# Side-chain changes in a nanobody against a bacterial DUF523 domain-containing protein

The nanobody covers a patch of short strands and adjoining loops on its target, a bacterial DUF523 domain-containing protein. This surface presents aliphatic and charged side chains alongside exposed backbone.

Target sequence: MRETVLVSACLLGLATRYDGKRLLEPRARDLLERYRVVPVCPEQLGGLPTPRPPAEILGGDGGAVLSGAARVINARGEDVTGAFLRGAEEVLRLARLLGARQAFLKAQSPSCGLHPLGVTAALLLREGLEVYEWA

Starting nanobody (VHH) sequence: QVQLQESGGGLVQPGGSLRLSCAASGFTIEYVSMYWVRQAPEKGLEWVSTIWKGGGATYYKDSVKGRFTVSRDNAKNTLYLQMNSLKPEDAAQYYCARLDRSSGDFGYRGQGTQVTVSS

Modelled complex:
Amino acid sequence: MRETVLVSACLLGLATRYDGKRLLEPRARDLLERYRVVPVCPEQLGGLPTPRPPAEILGGDGGAVLSGAARVINARGEDVTGAFLRGAEEVLRLARLLGARQAFLKAQSPSCGLHPLGVTAALLLREGLEVYEWA
Amino acid sequence: QVQLQESGGGLVQPGGSLRLSCAASGFTIEYVSMYWVRQAPEKGLEWVSTIWKGGGATYYKDSVKGRFTVSRDNAKNTLYLQMNSLKPEDAAQYYCARLDRSSGDFGYRGQGTQVTVSS
């Protein structure tokens, strides 16, 4: 039985990026051969549309957002922290429902990145999942 | 100390152009996302345009897209807004701003510069 893993939906070619463009990640085919892949987009799961204004974390990283010390602000200056937190919680719920222990997440994302640490990545790491960052 | 000073406003006819400037001191604008916001009488602050920190990606309110261009000169630590094809609904006090990290609002802005569009 193949292990179930979470993968940022945009890495699989789904049009879920903030700009609505498709990312073609060649290594995604290897994941599909090895794992039972569940695509996730934390920002869509949190209720944000595609396309949407891009966002950044103000006042820290994703861990600081989880603790309430930082905010997520989009390019229009709107506070989207709630949507990012809801999306992270939904991804964690999926991981627990499906028994997923690993996630392959999009780099340079305020939700999914590790360097800097995104909100969803921070929550999954805190809850004991292995998180890998893909460009 | 953070200071922002807007200039370049004035009176123009519909279809006219203005270039706003925002001189910044006390921080380096290249490393901070910068915003243009505006306030018309009896209205709240309205977001107009953003230039993102670092690489300088730009974003615009839909109603000004294609007419306004935000830019910055990092050597002069100055933000600009080129406004073309001005309409009466663009008339407002214009502010350059940065977000206040603690509140998440446009807590750092200057005195503003008035743009008036008359038929």
């Amino acid at each position: 039985m193949r292990e179930t893993v979470l993968v940022s939906a945009c890495l699989l070619g789904l049009a879920t990026r903030y700009d609505g463009k498709r990312l073609l990640e060649p290594r995604a085919r290897d994941l599909l051969e090895r794992y039972r892949v569940v695509p996730v987009c934390p920002e869509q799961l949190g209720g944000l549309p595609t396309p949407r204004p891009p966002a950044e974390i103000l006042g820290g990283d994703g861990g600081a957002v989880l603790s309430g010390a930082a905010r997520v602000i989009n390019a229009r200056g709107e506070d989207v922290t709630g949507a990012f937190l809801r999306g992270a919680e939904e991804v964690l719920r999926l991981a627990r429902l499906l028994g997923a222990r690993q996630a392959f997440l999009k780099a340079q994302s305020p939700s999914c990145g590790l360097h800097p640490l995104g909100v969803t990545a921070a929550l999954l790491l805190r809850e004991g999942l292995e998180v890998y960052e893909w460009a | 100390q953070v200071q922002l000073q807007e200039s370049g406003g004035g009176l123009v006819q519909p279809g006219g152009s203005l270039r706003l400037s925002c001189a910044a001191s006390g921080f380096t604008i290249e490393y901070v996302s910068m915003y243009w916001v505006r306030q018309a009488p009896e209205k709240g602050l309205e977001w107009v345009s953003t230039i993102w920190k670092g690489g300088g990606a730009t974003y615009y309110k839909d109603s000004v897209k294609g007419r306004f261009t935000v830019s910055r000169d990092n050597a002069k630590n100055t933000l600009y807004l080129q406004m073309n094809s001005l309409k009466p609904e663009d008339a407002a006090q214009y502010y350059c701003a940065r977000l206040d990290r603690s509140s998440g609002d446009f807590g750092y802005r200057g005195q503003g510069t008035q743009v008036t569009v008359s038929s």

Numbering is sequential along each chain and follows no antibody scheme. At the start, the binder's CDR2 lies against target Pro54 to Glu56, Asn74 and Ala75. Its CDR1 also reaches target Glu56, and its CDR3 rests on target Leu58 and Ile73. All structures and binding outcomes here come from computation, and none is measured.

## Candidate 1

In the binder's CDR3, leucine 99 changes to phenylalanine and arginine 101 to tyrosine. Predicted binding is much stronger than for the starting design.

Like the leucine, Phe99 lies against target Leu58 and Ile73. Tyr101 keeps the arginine's contact with target Leu58, extends to Gly59 and adds a backbone hydrogen bond to Arg71. Elsewhere, binder Tyr35 gains a hydrogen bond to the backbone of target Asn74. The rings plausibly cover this largely nonpolar patch more fully, although their contributions cannot be separated. Both mutations are carried forward.

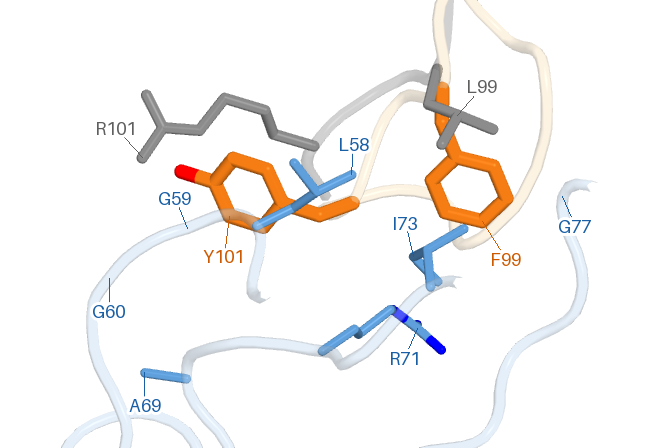
Leucine 99 to phenylalanine and arginine 101 to tyrosine near target Leu58, Gly59, Arg71 and Ile73, with old side chains gray, new ones orange and target residues blue. Throughout, dashed lines are the polar contacts of just the one model drawn; a bond that most other predictions lack is treated as absent in the text.

## Candidate 2

Mutating binder serine 33 to lysine in CDR1 and tyrosine 59 to serine in CDR2 makes predicted binding much weaker than for the best design so far.

Ser33 hydrogen-bonds to target Glu56, and Tyr59 covers target Pro54 and Ala75. The candidate cannot be placed reliably, so its contacts are unknown. Lysine may be too long here despite its complementary charge, or the missing ring may be responsible.

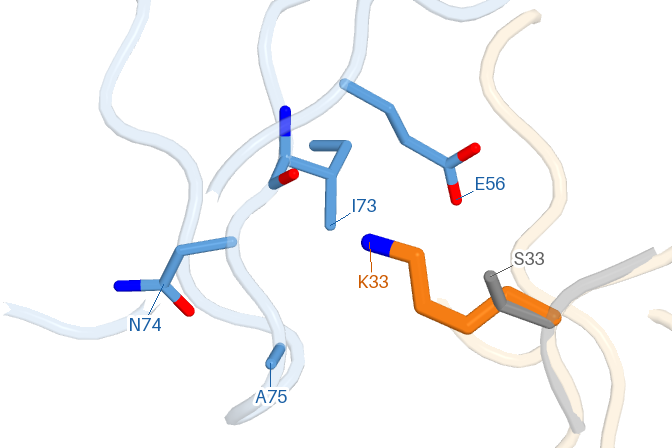
Serine 33 to lysine, overlaid on the earlier design's pose, near target Glu56, Ile73, Asn74 and Ala75.

## Candidate 3

This candidate takes tyrosine 101 to glycine and serine 103 to glycine, both in CDR3. Its predicted binding is weaker.

Gly101 only grazes target Ala69 and Arg71, losing the tyrosine's packing and backbone hydrogen bond. Binder position 103 remains marginal to target Arg71, and a new contact between binder Phe99 and target Gly77 does not compensate. Lost packing and a more flexible loop are both plausible causes.

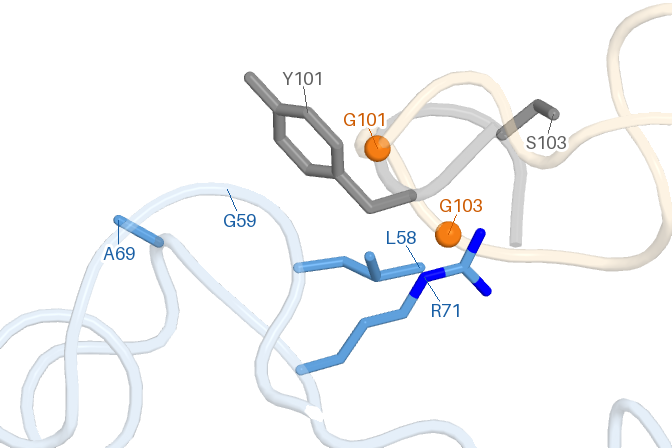
Tyrosine 101 to glycine and serine 103 to glycine, with target Leu58, Gly59, Ala69 and Arg71.

## Candidate 4

With tyrosine 59 changed to isoleucine in CDR2 and phenylalanine 99 to valine in CDR3, predicted binding is much weaker.

The original rings cover separate parts of the target: Pro54 and Ala75 for the tyrosine, Leu58 and Ile73 for the phenylalanine. No dependable arrangement emerges for the new complex. Shorter, branched side chains may fail to reach these surfaces, but this pairing does not show which mutation matters more.

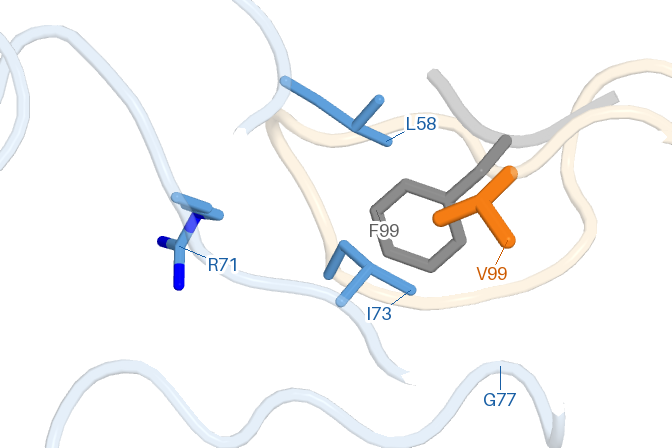
Phenylalanine 99 to valine beside target Leu58, Arg71, Ile73 and Gly77.

## Candidate 5

Phenylalanine 99 to valine is paired with glycine 104 to tryptophan, also in CDR3. Predicted binding weakens.

Val99 retains target Leu58 but loses Ile73. Where the glycine only brushes target Arg71, Trp104 lies against Leu58, Ala70 and Arg71. Binder Tyr101, however, loses its backbone hydrogen bond. The added bulk apparently does not make up for these losses.

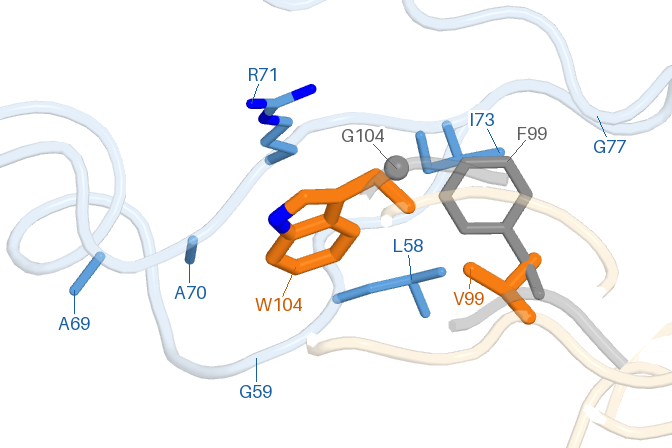
Phenylalanine 99 to valine and glycine 104 to tryptophan, with target Leu58, Ala70, Arg71 and Ile73.

## Candidate 6

Changing alanine 57 to serine in CDR2 leaves predicted binding about the same.

Neither side chain makes a lasting contact with the target, so the added hydroxyl probably has little to act on. The best design so far keeps its alanine.

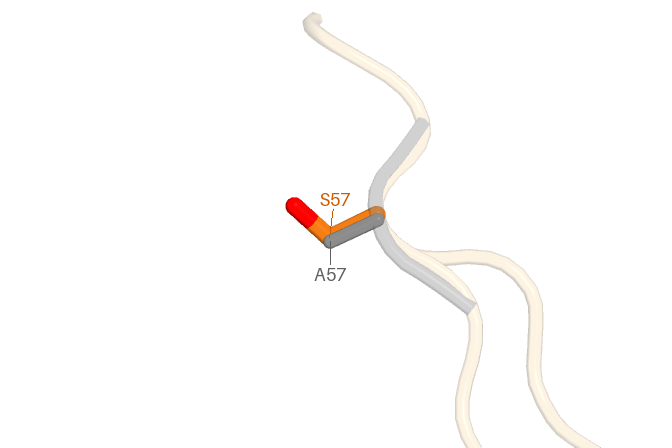
Alanine 57 to serine, with no target residue close enough to draw.

## Candidate 7

Threonine 50 in CDR2 is mutated to phenylalanine, and predicted binding becomes much weaker.

The threonine sits against target Ala75 and hydrogen-bonds to its backbone. Phenylalanine's side chain cannot form that bond and probably crowds the site, though the modelled complex is too uncertain to confirm this.

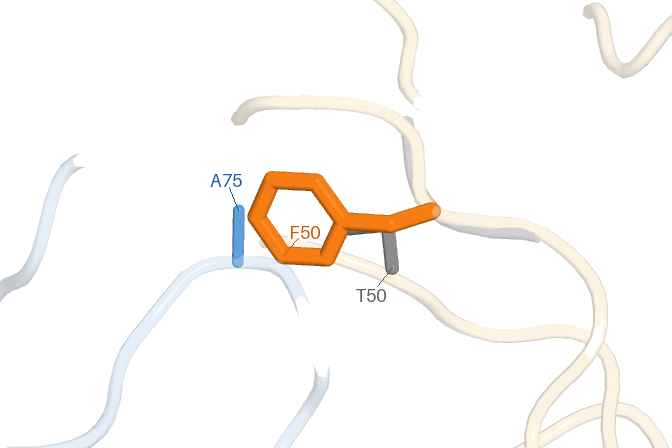
Threonine 50 to phenylalanine, overlaid on the earlier design's pose, beside target Ala75.

## Candidate 8

The mutation is tyrosine 35 to threonine, in CDR1. Predicted binding is much weaker.

Tyr35 hydrogen-bonds to the backbone of target Asn74 and rests against Gly77. Threonine also has a hydroxyl, but probably holds it too near the binder's own backbone to span the gap. The candidate has no well-defined position on the target.

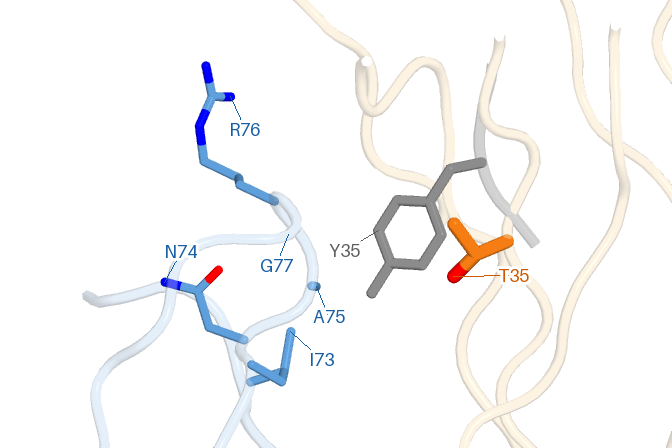
Tyrosine 35 to threonine, facing target Ile73 through Gly77.

## Candidate 9

On its own, tyrosine 59 to valine in CDR2 gives much weaker predicted binding.

The ring that covers target Pro54 and Ala75 is removed, and the binder's placement becomes uncertain. Aromatic rings often stack well on proline, which a small aliphatic group cannot mimic. The same loss could account for candidates 2 and 4, without clearing their other mutations.

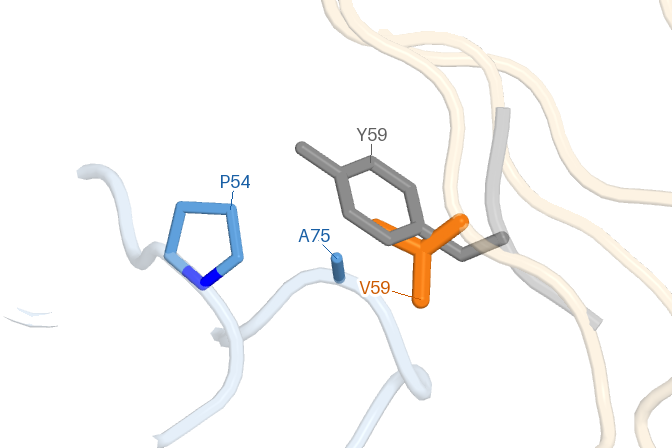
Tyrosine 59 to valine beside target Pro54 and Ala75.

## Candidate 10

When tyrosine 35 in CDR1 changes to phenylalanine, predicted binding is much weaker.

Phe35 still meets target Gly77, but the hydrogen bond to the Asn74 backbone disappears. Because the side chains differ only by a hydroxyl, that bond is the likely explanation. Together with candidate 8, this suggests that the site needs both the hydroxyl and the ring that positions it.

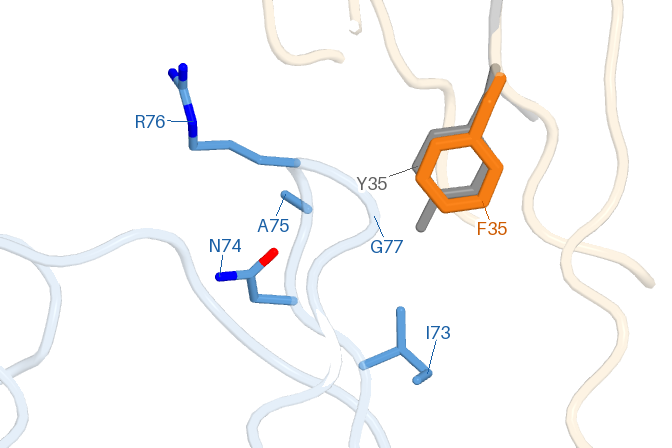
Tyrosine 35 to phenylalanine, facing target Ile73 through Gly77.

## Candidate 11

CDR3 receives phenylalanine 99 to tryptophan and tyrosine 101 to serine. The result is weaker predicted binding.

Trp99 preserves the contacts with target Leu58 and Ile73. Ser101 only skims target Leu58 and Gly59 and lacks the backbone hydrogen bond to Arg71. The contacts point toward binder position 101, consistent with candidate 3, but a cost from the tryptophan is not excluded.

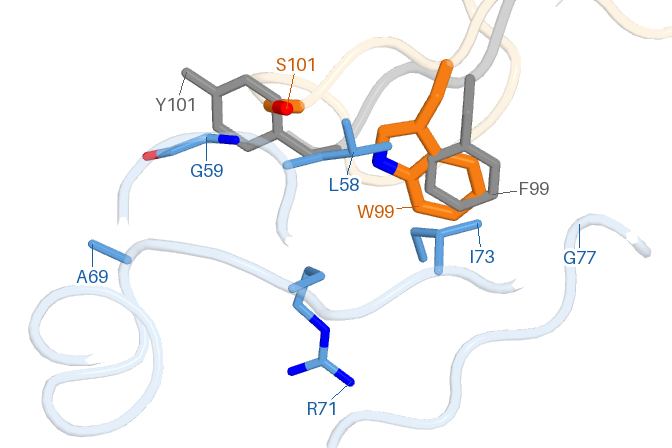
Phenylalanine 99 to tryptophan and tyrosine 101 to serine, with target Leu58, Gly59, Arg71 and Ile73.

## Candidate 12

Mutating lysine 53 to histidine in CDR2 makes predicted binding stronger.

The lysine forms a salt bridge with target Glu56, whereas His53 hydrogen-bonds to it. This exchange alone does not explain the gain. One possibility is that histidine, being less flexible and usually neutral, costs less to immobilize and remove from water. His53 joins Phe99 and Tyr101 in the best design so far.

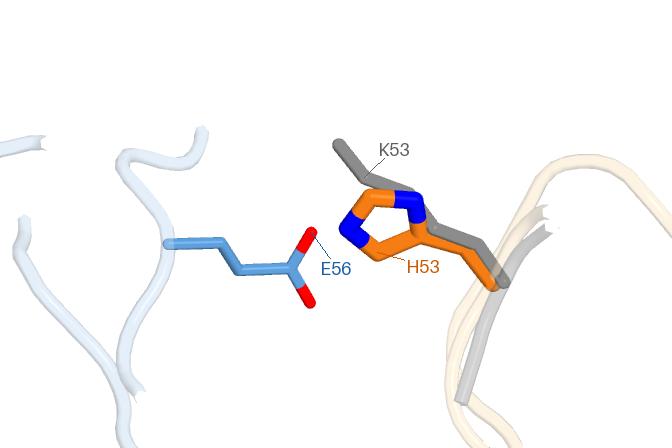
Lysine 53 to histidine beside target Glu56.

## Candidate 13

This candidate combines tryptophan 52 to methionine in CDR2 with serine 103 to glutamate in CDR3. Relative to the best design so far, predicted binding is much weaker.

Trp52 spans target Pro54, Ala55, Glu56, Asn74 and Ala75, of which Met52 retains only Ala75. Binder position 103 still scarcely reaches target Arg71, and binder Tyr101 stops packing against that arginine. Loss of the broad indole ring is the likeliest cause, although the glutamate may contribute.

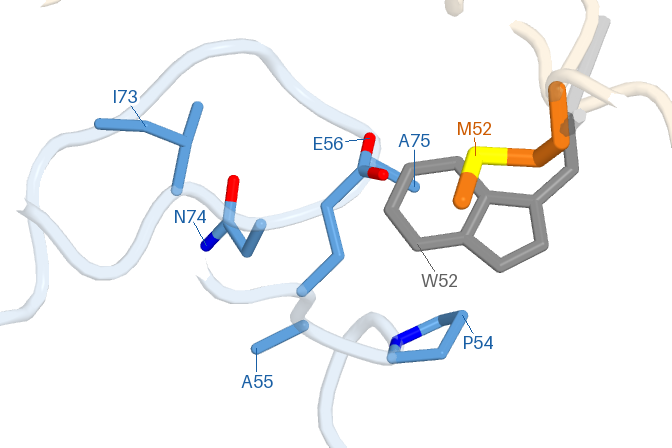
Tryptophan 52 to methionine, with target Pro54 to Glu56 and Ile73 to Ala75.

## Candidate 14

Tyrosine 35 changes to asparagine in CDR1, and serine 103 to glutamine in CDR3. Predicted binding weakens sharply.

No reliable bound structure is obtained. Asparagine can hydrogen-bond, but is probably too short to replace the tyrosine against target Asn74 and Gly77. Since Ser103 has only a glancing contact with target Arg71, position 35 is the more likely cause, in line with candidates 8 and 10.

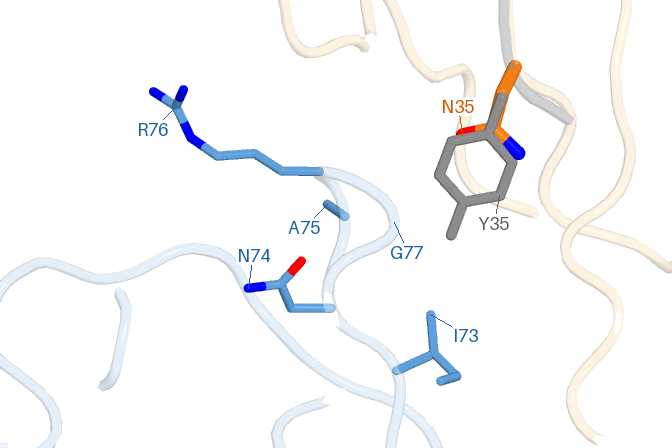
Tyrosine 35 to asparagine, overlaid on the earlier design's pose, near target Ile73 through Gly77.

## Candidate 15

With threonine 50 mutated to arginine in CDR2, predicted binding is much weaker.

A long, charged side chain replaces the threonine that fits against target Ala75 and bonds to its backbone, and the binding geometry becomes uncertain. Arginine and phenylalanine differ chemically yet fare alike here, which suggests limited space, a need for the threonine's hydrogen bond, or both.

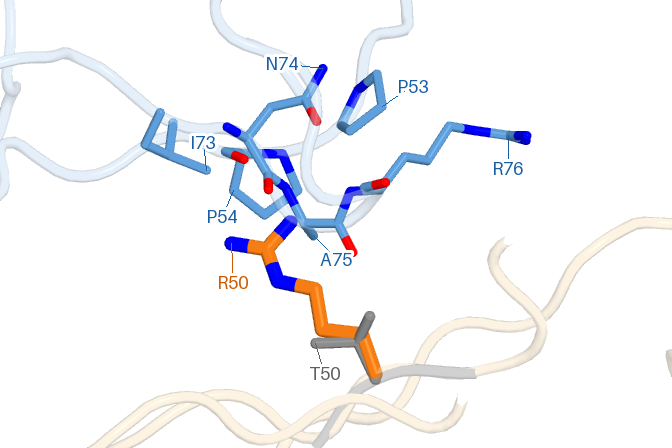
Threonine 50 to arginine, overlaid on the earlier design's pose, near target Pro53, Pro54 and Ile73 to Arg76.

## Candidate 16

Serine 33 to alanine in CDR1 accompanies tyrosine 101 to arginine in CDR3. The pair gives much weaker predicted binding.

Ala33 loses the serine's hydrogen bond to target Glu56. Arg101 forms a salt bridge with that glutamate and backbone-to-backbone hydrogen bonds with target Gly59 and Gly60, but gives up the tyrosine's packing and its bond to Arg71. The new polar contacts apparently do not offset the losses, and either mutation may be responsible.

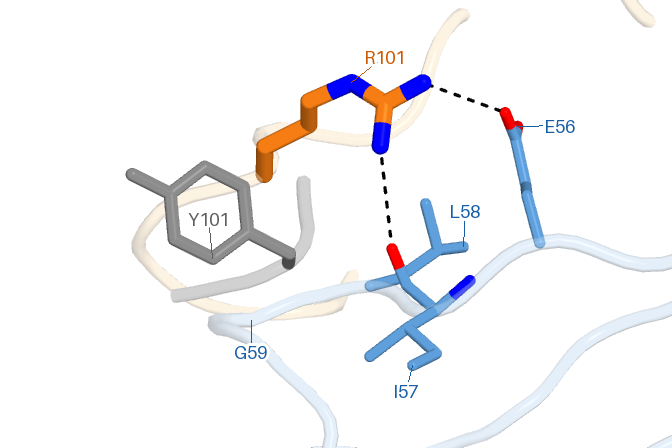
Tyrosine 101 to arginine, with the old binder overlaid on the new pose, near target Glu56 through Gly59.

## The final design

The best design overall is candidate 12, which carries lysine 53 to histidine, leucine 99 to phenylalanine and arginine 101 to tyrosine. Its interface is modelled with confidence, and its predicted binding is much stronger than that of the starting design.

Final sequence: QVQLQESGGGLVQPGGSLRLSCAASGFTIEYVSMYWVRQAPEKGLEWVSTIWHGGGATYYKDSVKGRFTVSRDNAKNTLYLQMNSLKPEDAAQYYCARFDYSSGDFGYRGQGTQVTVSS

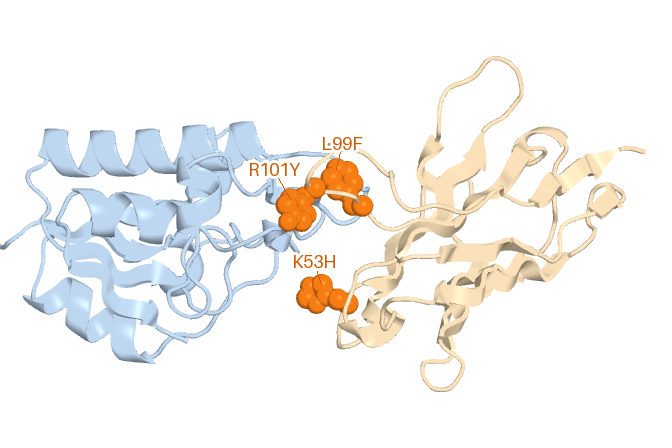
The whole final complex, with the target pale blue, the binder pale orange and side chains that differ from the start as orange spheres.

## What the target asks of a binder

The predictions favor aromatic coverage combined with precisely placed hydrogen bonds. Binder Tyr35 needs a hydroxyl on a long, rigid side chain to reach the backbone of target Asn74, while Thr50 supplies a compact one at target Ala75. The rings of binder Trp52 and Tyr59 cover the surface around target Pro54 and Ala75. At target Glu56, histidine is preferred to lysine at binder position 53, with Ser33 also donating a hydrogen bond.

In CDR3, Phe99 and Tyr101 are the favored pair over target Leu58, Gly59, Arg71 and Ile73. Binder Trp47 and Phe106 meet target Arg76 and Gly77, respectively, but their importance is untested.

The predictions argue against bulk at binder position 50, a shorter or hydroxyl-free side chain at 35, and removal of the ring at 59. Removing rings at 52, 99 or 101 also appears unfavorable, though that evidence comes only from paired mutations. A salt bridge to target Glu56 is not in itself a reason to expect stronger binding.